Side-chain swaps in a minibinder against a bacterial N-acetyltransferase

The target is a bacterial N-acetyltransferase: MKIFETQRLILRELKIEDISSLFQILNDKDTMSYYPSTYDISGVTKWIEKNMNSYRENGFGLWAVLLKKNNQFIGQCGISLQNINGKIVPEIGYHINKNFWNNGYATESAKACLEFGFKNLRLDEIFIHTYIKNIASQRIAEKIGMTKLYEYEKLLIAHNVKWNHVVYSKKC

The starting binder is: MFDFKEDFEYYKKGNLDDDYLFYLILKKMLKFRKKPEDFSNEEIKEILNEFDEEFLKIVGFEKLKNIALDYLKMKYELRKKRK

Structure prediction before any mutation:
């Protein structure tokens, strides 16, 4: 189901047919270099299924990002509920296929998701938190108008490791 | 059909982020059809009992409980906004 468009992009719900395209992104070590691991096919499948449930339960999730000009799948972007420093909050997340980096697509999609979250979902505050070494993600948060709030040491539970994260937000 | 044990064992391999863990917990909590404030400690223990003891030591029972209840609280708040 199509959710909205931007100048160059279409955002629609993820579907099972997206597994192969999303796998190319989430299994890529360069794309996932600031994450503790990559996803295999089973993990991507579970990711899509979790988001399909989120659309029904919450009215949002991470959406497929397509180019308008040719309907090419280039990544995902959307809103999810995240544990940030002990509090469950709505967060913008995104992953863009590395062949499409440096075109402003992550910023364009993230900004549109922020606006959708305020206007259509009536959210009061929306966050981004990311590993402190992920400078590109911090730059995107700044470009879409977020303010840096603080840093904290986050336990990555499955890996039992602690990484320092920086937190950004914008209020409606 | 949701199989918590199979999905939890897969999550422990580290190929999914931690919000998948909380998604699994939330699915169990929703079966109780209760508001977050109405859960007893015994009900929370029943939900979390399917985690192995070593895993609970890493996170801490009280921390996991509070995060899970906060997830359910946020879900109820989102429903109000959609009406």
């Amino acid at each position: 189901m199509k959710i909205f468009e931007t100048q160059r992009l279409i955002l629609r719900e993820l579907k099972i047919e997206d597994i192969s395209s999303l796998f190319q992104i989430l299994n890529d070590k360069d794309t996932m270099s600031y994450y503790p691991s990559t996803y295999d096919i089973s993990g991507v499948t579970k990711w899509i299924e979790k988001n399909m449930n989120s659309y029904r339960e919450n009215g949002f999730g991470l959406w497929a990002v397509l180019l308008k000009k040719n309907n090419q799948f280039i990544g995902q972007c959307g809103i999810s509920l995240q544990n940030i420093n002990g509090k469950i909050v709505p967060e913008i997340g995104y992953h863009i296929n590395k062949n499409f980096w440096n075109n402003g697509y992550a910023t364009e999609s993230a900004k549109a998701c922020l606006e959708f979250g305020f206007k259509n979902l009536r959210l009061d505050e929306i966050f981004i938190h990311t590993y402190i070494k992920n400078i590109a993600s911090q730059r995107i948060a700044e470009k879409i108008g977020m303010t840096k709030l603080y840093e904290y040491e986050k336990l990555l539970i499955a890996h039992n490791v602690k990484w320092n994260h920086v937190v950004y937000s914008k209020k409606c | 059909m949701f199989d918590f044990k199979e999905d939890f064992e897969y999550y422990k391999k580290g190929n999914l982020d931690d919000d998948y863990l909380f998604y699994l917990i939330l699915k169990k909590m929703l079966k109780f059809r209760k508001k977050p404030e109405d859960f007893s400690n015994e009900e929370i223990k029943e939900i979390l009992n399917e985690f192995d003891e070593e895993f609970l030591k890493i996170v801490g029972f009280e921390k996991l409980k509070n995060i899970a209840l906060d997830y359910l609280k946020m879900k109820y708040e989102l429903r109000k906004k959609r009406k």

All structures and outcomes here are computed predictions, not measurements.

The first design makes the binder swaps Y11S and I67N. In helix 1, Tyr11 rests on target Ala158 and hydrogen-bonds to its backbone; in helix 5, Ile67 meets target Asn83. Predicted binding is greatly reduced, so the starting binder remains the baseline. Asn67 hydrogen-bonds to target Asn83, but Ser11 hardly reaches Ala158. Lost nonpolar surface at either position may be responsible.

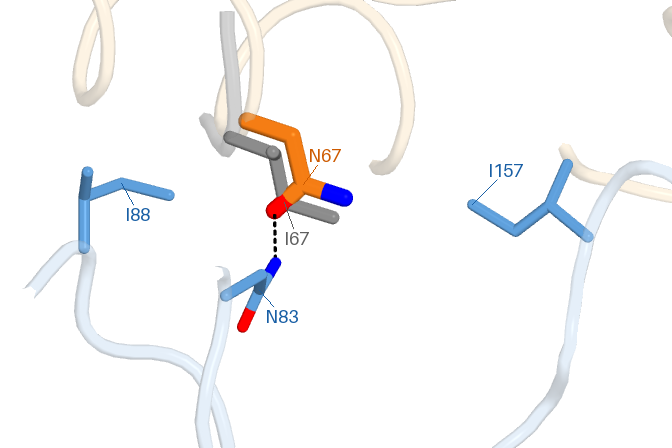
I67N near target Asn83, Ile88 and Ile157, with the old side chain gray, the new one orange and target residues blue. Dashes in these pictures mark polar contacts in a single prediction; some don't hold up in repeat predictions, and the text doesn't count them.

Next, L26Y and L30K replace two helix 2 leucines that have no lasting target contact. The pair is predicted to strengthen binding and enters the baseline. Tyr26 lies against target Glu57 and Lys30 forms a salt bridge with it, so longer, polar side chains probably exploit an acid the leucines leave unused.

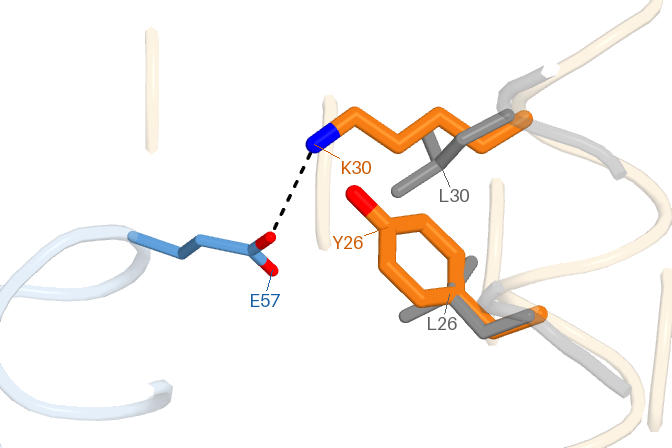
L26Y and L30K beside target Glu57.

Y11F, F55T and Y71R change aromatic residues that touch target Ala158, Ile157 and the Leu81/Ile88 patch, respectively. The design is superior by the score, and all three swaps carry forward. Phe11 covers target Ile157 and Ala158, Thr55 only grazes Ile157, and Arg71 keeps both neighbors, presumably through its aliphatic stem. No single swap can be credited.

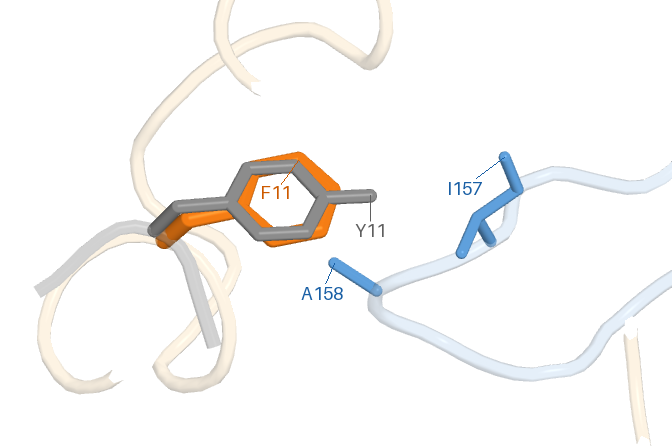
Y11F beside target Ile157 and Ala158.

Y10F, D70L and L78M follow. Binder Tyr10 hydrogen-bonds to target Asp40 and the Gly43 backbone, Asp70 bonds to the target Ile88 backbone, and Leu78 sits against target Asn58, Phe60 and Leu81. Predicted binding is sharply reduced, and the baseline stands. Phe10 and Leu70 lack those bonds, a plausible cause, while Met78 loses target Asn58.

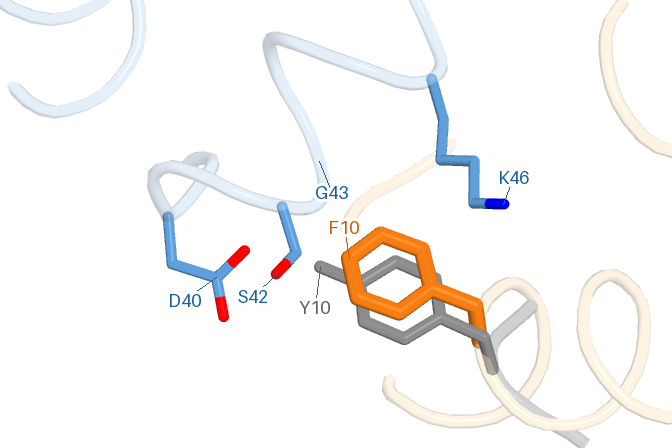
Y10F among target Asp40, Ser42, Gly43 and Lys46.

Y10D and N15P alter the same tyrosine and a loop asparagine bonded to the target Thr38 backbone. They are predicted to weaken binding and are dropped. Asp10 bonds to target Ser42 and pairs with Lys46, while Pro15 makes only glancing contacts. The new interactions apparently cannot replace the original hydrogen bonds.

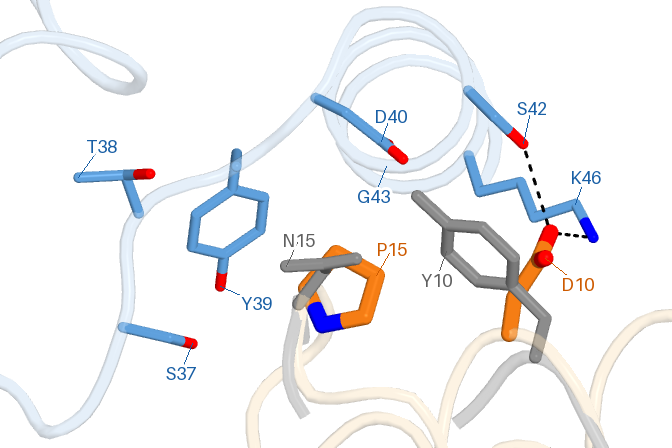
Y10D and N15P near target Thr38, Asp40, Ser42 and Lys46.

G14L and N15Y change that asparagine and the adjacent glycine, whose backbone bonds to target Ser37 and His159. By the score, the design is far inferior to the baseline. Leu14 moves to target Ser42, Tyr15 takes over the glycine's partners, and binder Leu16 leaves target Lys46. The added bulk probably rearranges the loop.

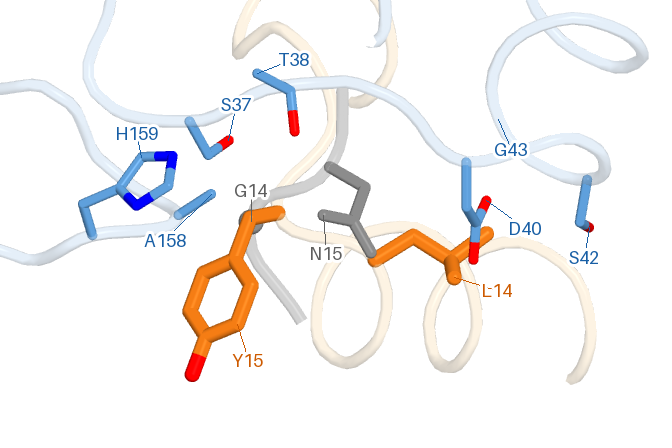
G14L and N15Y near target Ser37, Ser42 and His159.

The next design combines F51L, K75H and K81R. Phe51 lies in a loop without steady target contact. In helix 5, Lys75 skims target Glu57, and Lys81 engages target Asp124 and the Arg122 backbone. Predicted binding is improved, making this the baseline. His75 settles against target Glu57, Arg81 preserves the salt bridge and hydrogen bond, and Leu51 stays off the interface. New bonds from binder Asp17 to target Gln82 and binder Arg82 to the target Asn58 backbone may contribute.

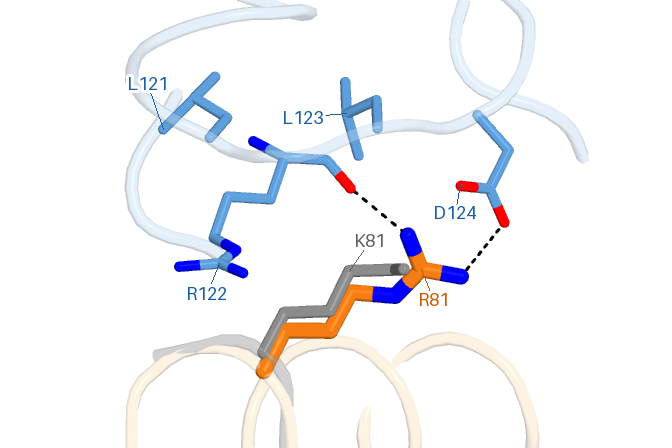
K81R beside target Arg122 and Asp124.

G14Q and L51F replace the glycine bonded to target Ser37 and His159 and restore the noncontacting phenylalanine. Predicted binding is reduced, and neither is kept. Gln14 loses both backbone bonds and binder Leu16 slips off target Gly43 and Lys46, suggesting a disturbed loop, though an indirect effect of Phe51 is possible.

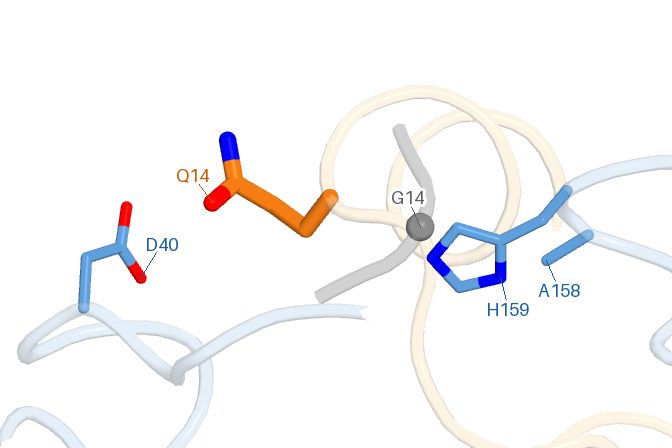
G14Q near target Asp40, Ala158 and His159.

D7I and L16V concern Asp7, salt-bridged to target Lys46, and Leu16, which lies across target Tyr39, Gly43 and Lys46. The result is inferior to the baseline by the score. Ile7 cannot pair with a charge, and the shorter Val16 reaches only target Lys46. Either loss could explain the decline.

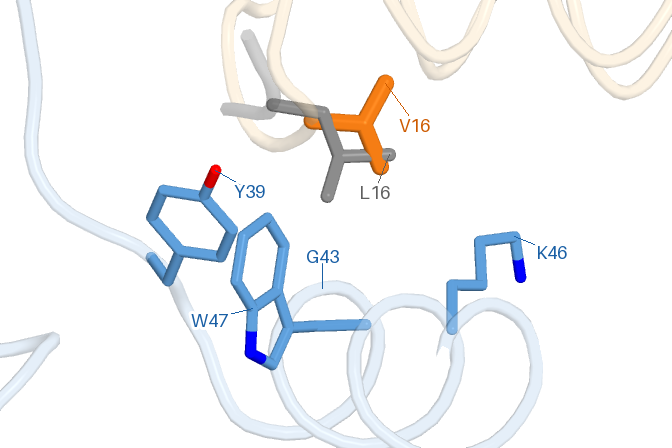
L16V among target Tyr39, Gly43, Lys46 and Trp47.

F11Y and I58V change the ring on target Ile157 and Ala158 and a helix 4 residue touching target Leu155 and Asn160. Predicted binding is essentially unchanged, as is the baseline. Val58 keeps both contacts, and Tyr11 regains its bond to target Ala158 but leaves Ile157. The hydroxyl seems to offer little net benefit.

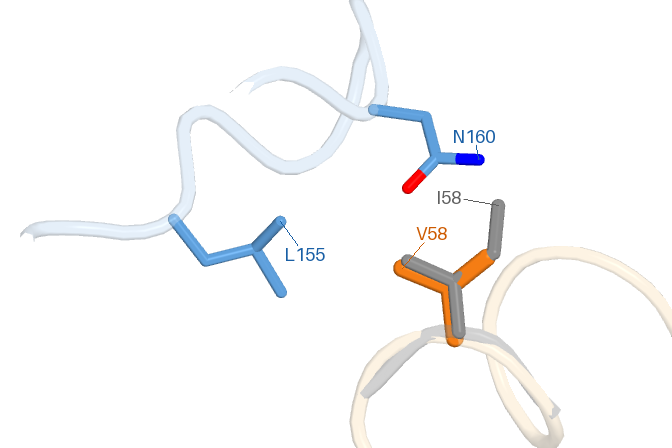
I58V beside target Leu155 and Asn160.

N15L and H75I come next. Binder Asn15 now only brushes the target loop from Ser37 to Asp40, while His75 touches target Glu57. The design scores about level and is not adopted. Leu15 stays loosely engaged and Ile75 shifts to target Leu81, suggesting that both positions tolerate a nonpolar side chain.

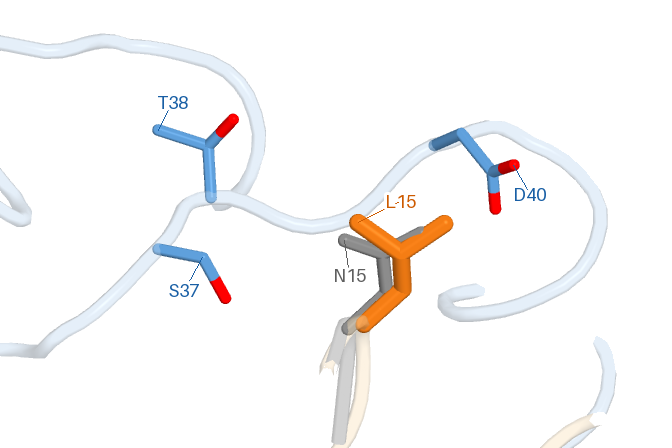
N15L near target Ser37, Thr38 and Asp40.

F11Y, R71Y and H75K restore starting residues at positions facing target Ile157/Ala158, Leu81/Ile88 and Glu57. Predicted binding hardly moves, so the baseline holds. Tyr11 bonds to target Ala158, Tyr71 keeps the same neighbors, and Lys75 makes polar links to target Glu57 and Asn58. Bonds lost by binder Asp17 and Arg82 may offset these gains.

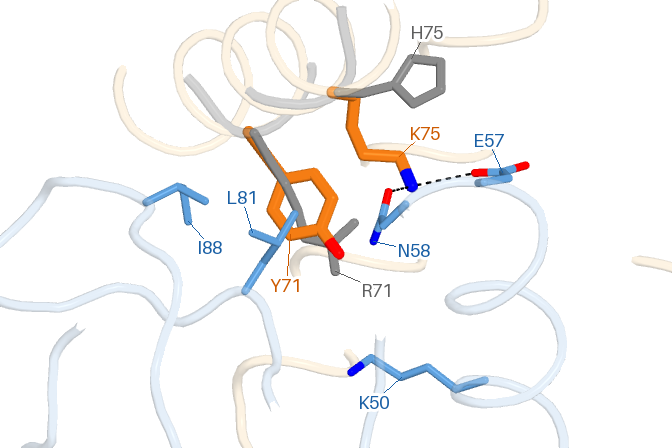
H75K and R71Y near target Glu57, Asn58, Leu81 and Ile88.

D18W and H75P replace the histidine on target Glu57 and a helix 2 aspartate that touches target Leu156 and bonds to the Ile157 backbone. Together they are predicted to weaken binding greatly and are discarded. Trp18 spreads over more of the target and bonds to its Leu155 backbone instead, while binder Leu21 loses target Ile157. Pro75 makes little contact. Crowding by tryptophan or helix strain from proline could be the cause.

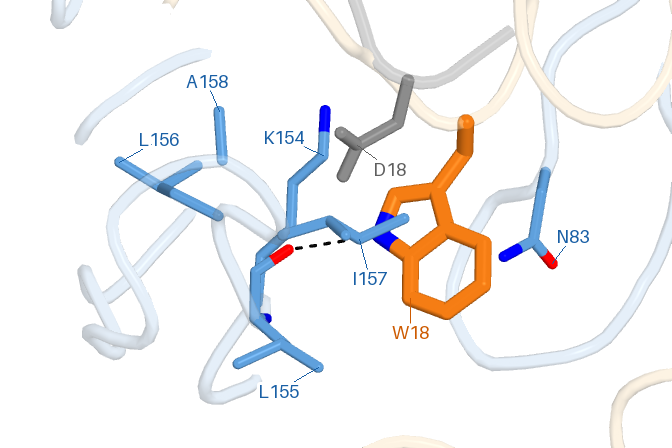
D18W near target Asn83, Lys154, Leu155 and Ile157.

D70V, R71I and L78N all fall in helix 5, where the old residues meet target Ile88, Leu81, Asn58 and Phe60. Predicted binding is much reduced from the baseline. Val70 loses the bond to the target Ile88 backbone, Ile71 loses target Leu81, and Asn78 bonds to target Asn58 but leaves Phe60. The helix probably fits this largely nonpolar surface less well.

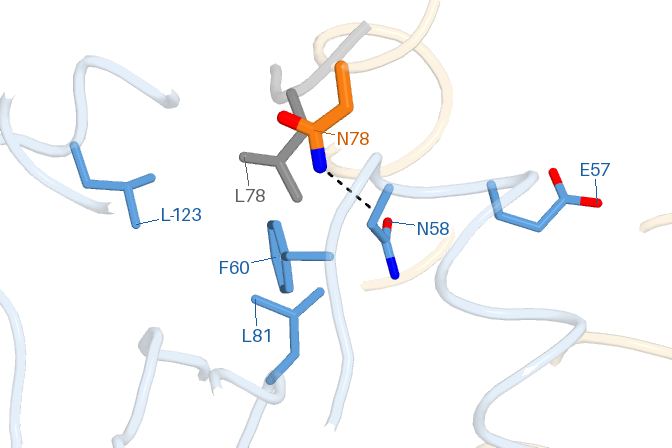
L78N near target Asn58, Phe60 and Leu81.

Y23P, D70N and L78Y revisit two of those positions and add Tyr23, which lies on target Lys50 and Asn53. The design is far inferior by the score and is set aside. No reliable bound arrangement emerges, so contacts cannot explain the result, although proline may disrupt helix 2.

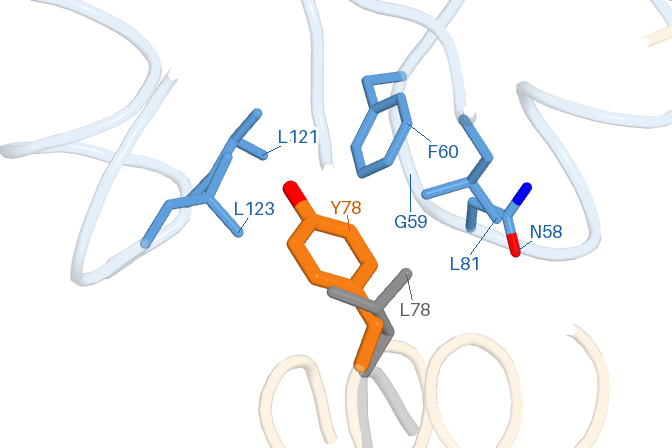
L78Y laid onto the earlier design's pose, near target Asn58, Phe60 and Leu81.

G14Q and H75I now appear together, replacing the glycine bonded to target Ser37 and His159 and the histidine on target Glu57. Predicted binding is about the same, and the baseline stays. Ile75 meets target Leu81, and binder Leu16 again loses contacts. This time, however, Gln14 keeps the target Ser37 bond and binder Asn15 bonds to Ser37 and His159, which may compensate.

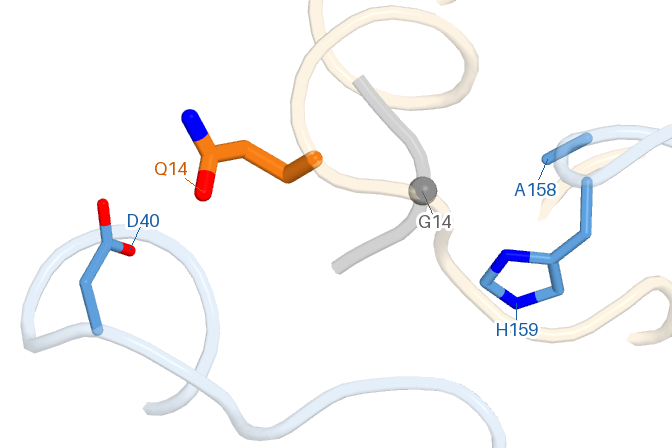
G14Q beside target Asp40, Ala158 and His159.

Y23M, I58M and R81K change residues contacting target Lys50/Asn53, Leu155/Asn160 and Arg122/Asp124, respectively. The design is comparable by the score and is not carried forward. Met23 loses target Asn53, Met58 adds target Ile157, and Lys81 keeps both polar links, suggesting that either basic residue serves there.

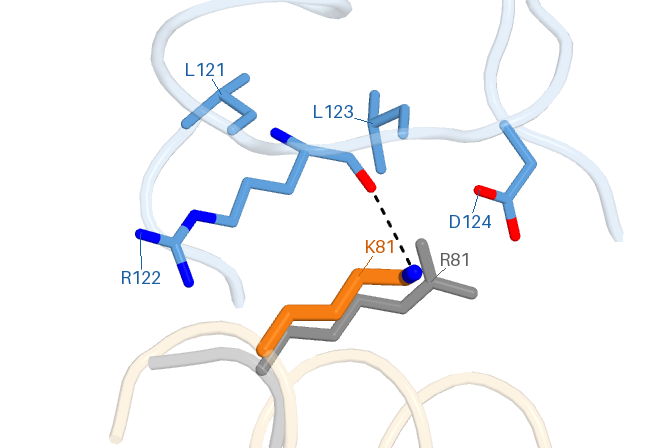
R81K beside target Arg122 and Asp124.

The best design overall carries Y11F, L26Y, L30K, F51L, F55T, Y71R, K75H and K81R. It has a confidently modelled interface and is far superior to the start by the score: MFDFKEDFEYFKKGNLDDDYLFYLIYKKMKKFRKKPEDFSNEEIKEILNELDEETLKIVGFEKLKNIALDRLKMHYELRKRRK

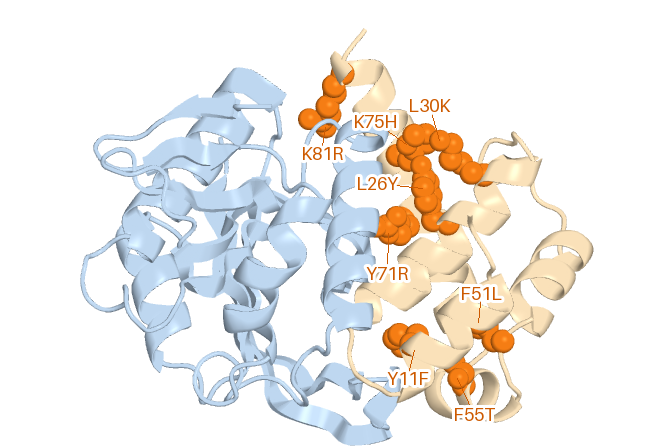
The final complex, with the target pale blue, the binder pale orange and side chains that differ from the start as orange spheres.

The predictions favor a binder with Tyr10 hydrogen-bonding to target Asp40 and Gly43, an aromatic ring at position 11 over target Ala158, and a loop whose backbone reaches target Ser37 and His159, with glycine the safest choice at 14. They also favor binder Asp7 and Leu16 around target Lys46, Asp18 at target Ile157, and Tyr26 with Lys30 at target Glu57. Along helix 5, they favor nonpolar Ile67 and Leu78, Asp70 bonded to the target Ile88 backbone, and a positive charge at 81 opposite target Asp124. Binder positions 58 and 75 accept several side chains, and 71 accepts arginine or tyrosine.

The predictions disfavor proline in the contacting helices, tryptophan at 18, bulk at both 14 and 15, and trading nonpolar packing for an isolated hydrogen bond. Because the swaps come in groups, each preference at a single position remains an inference.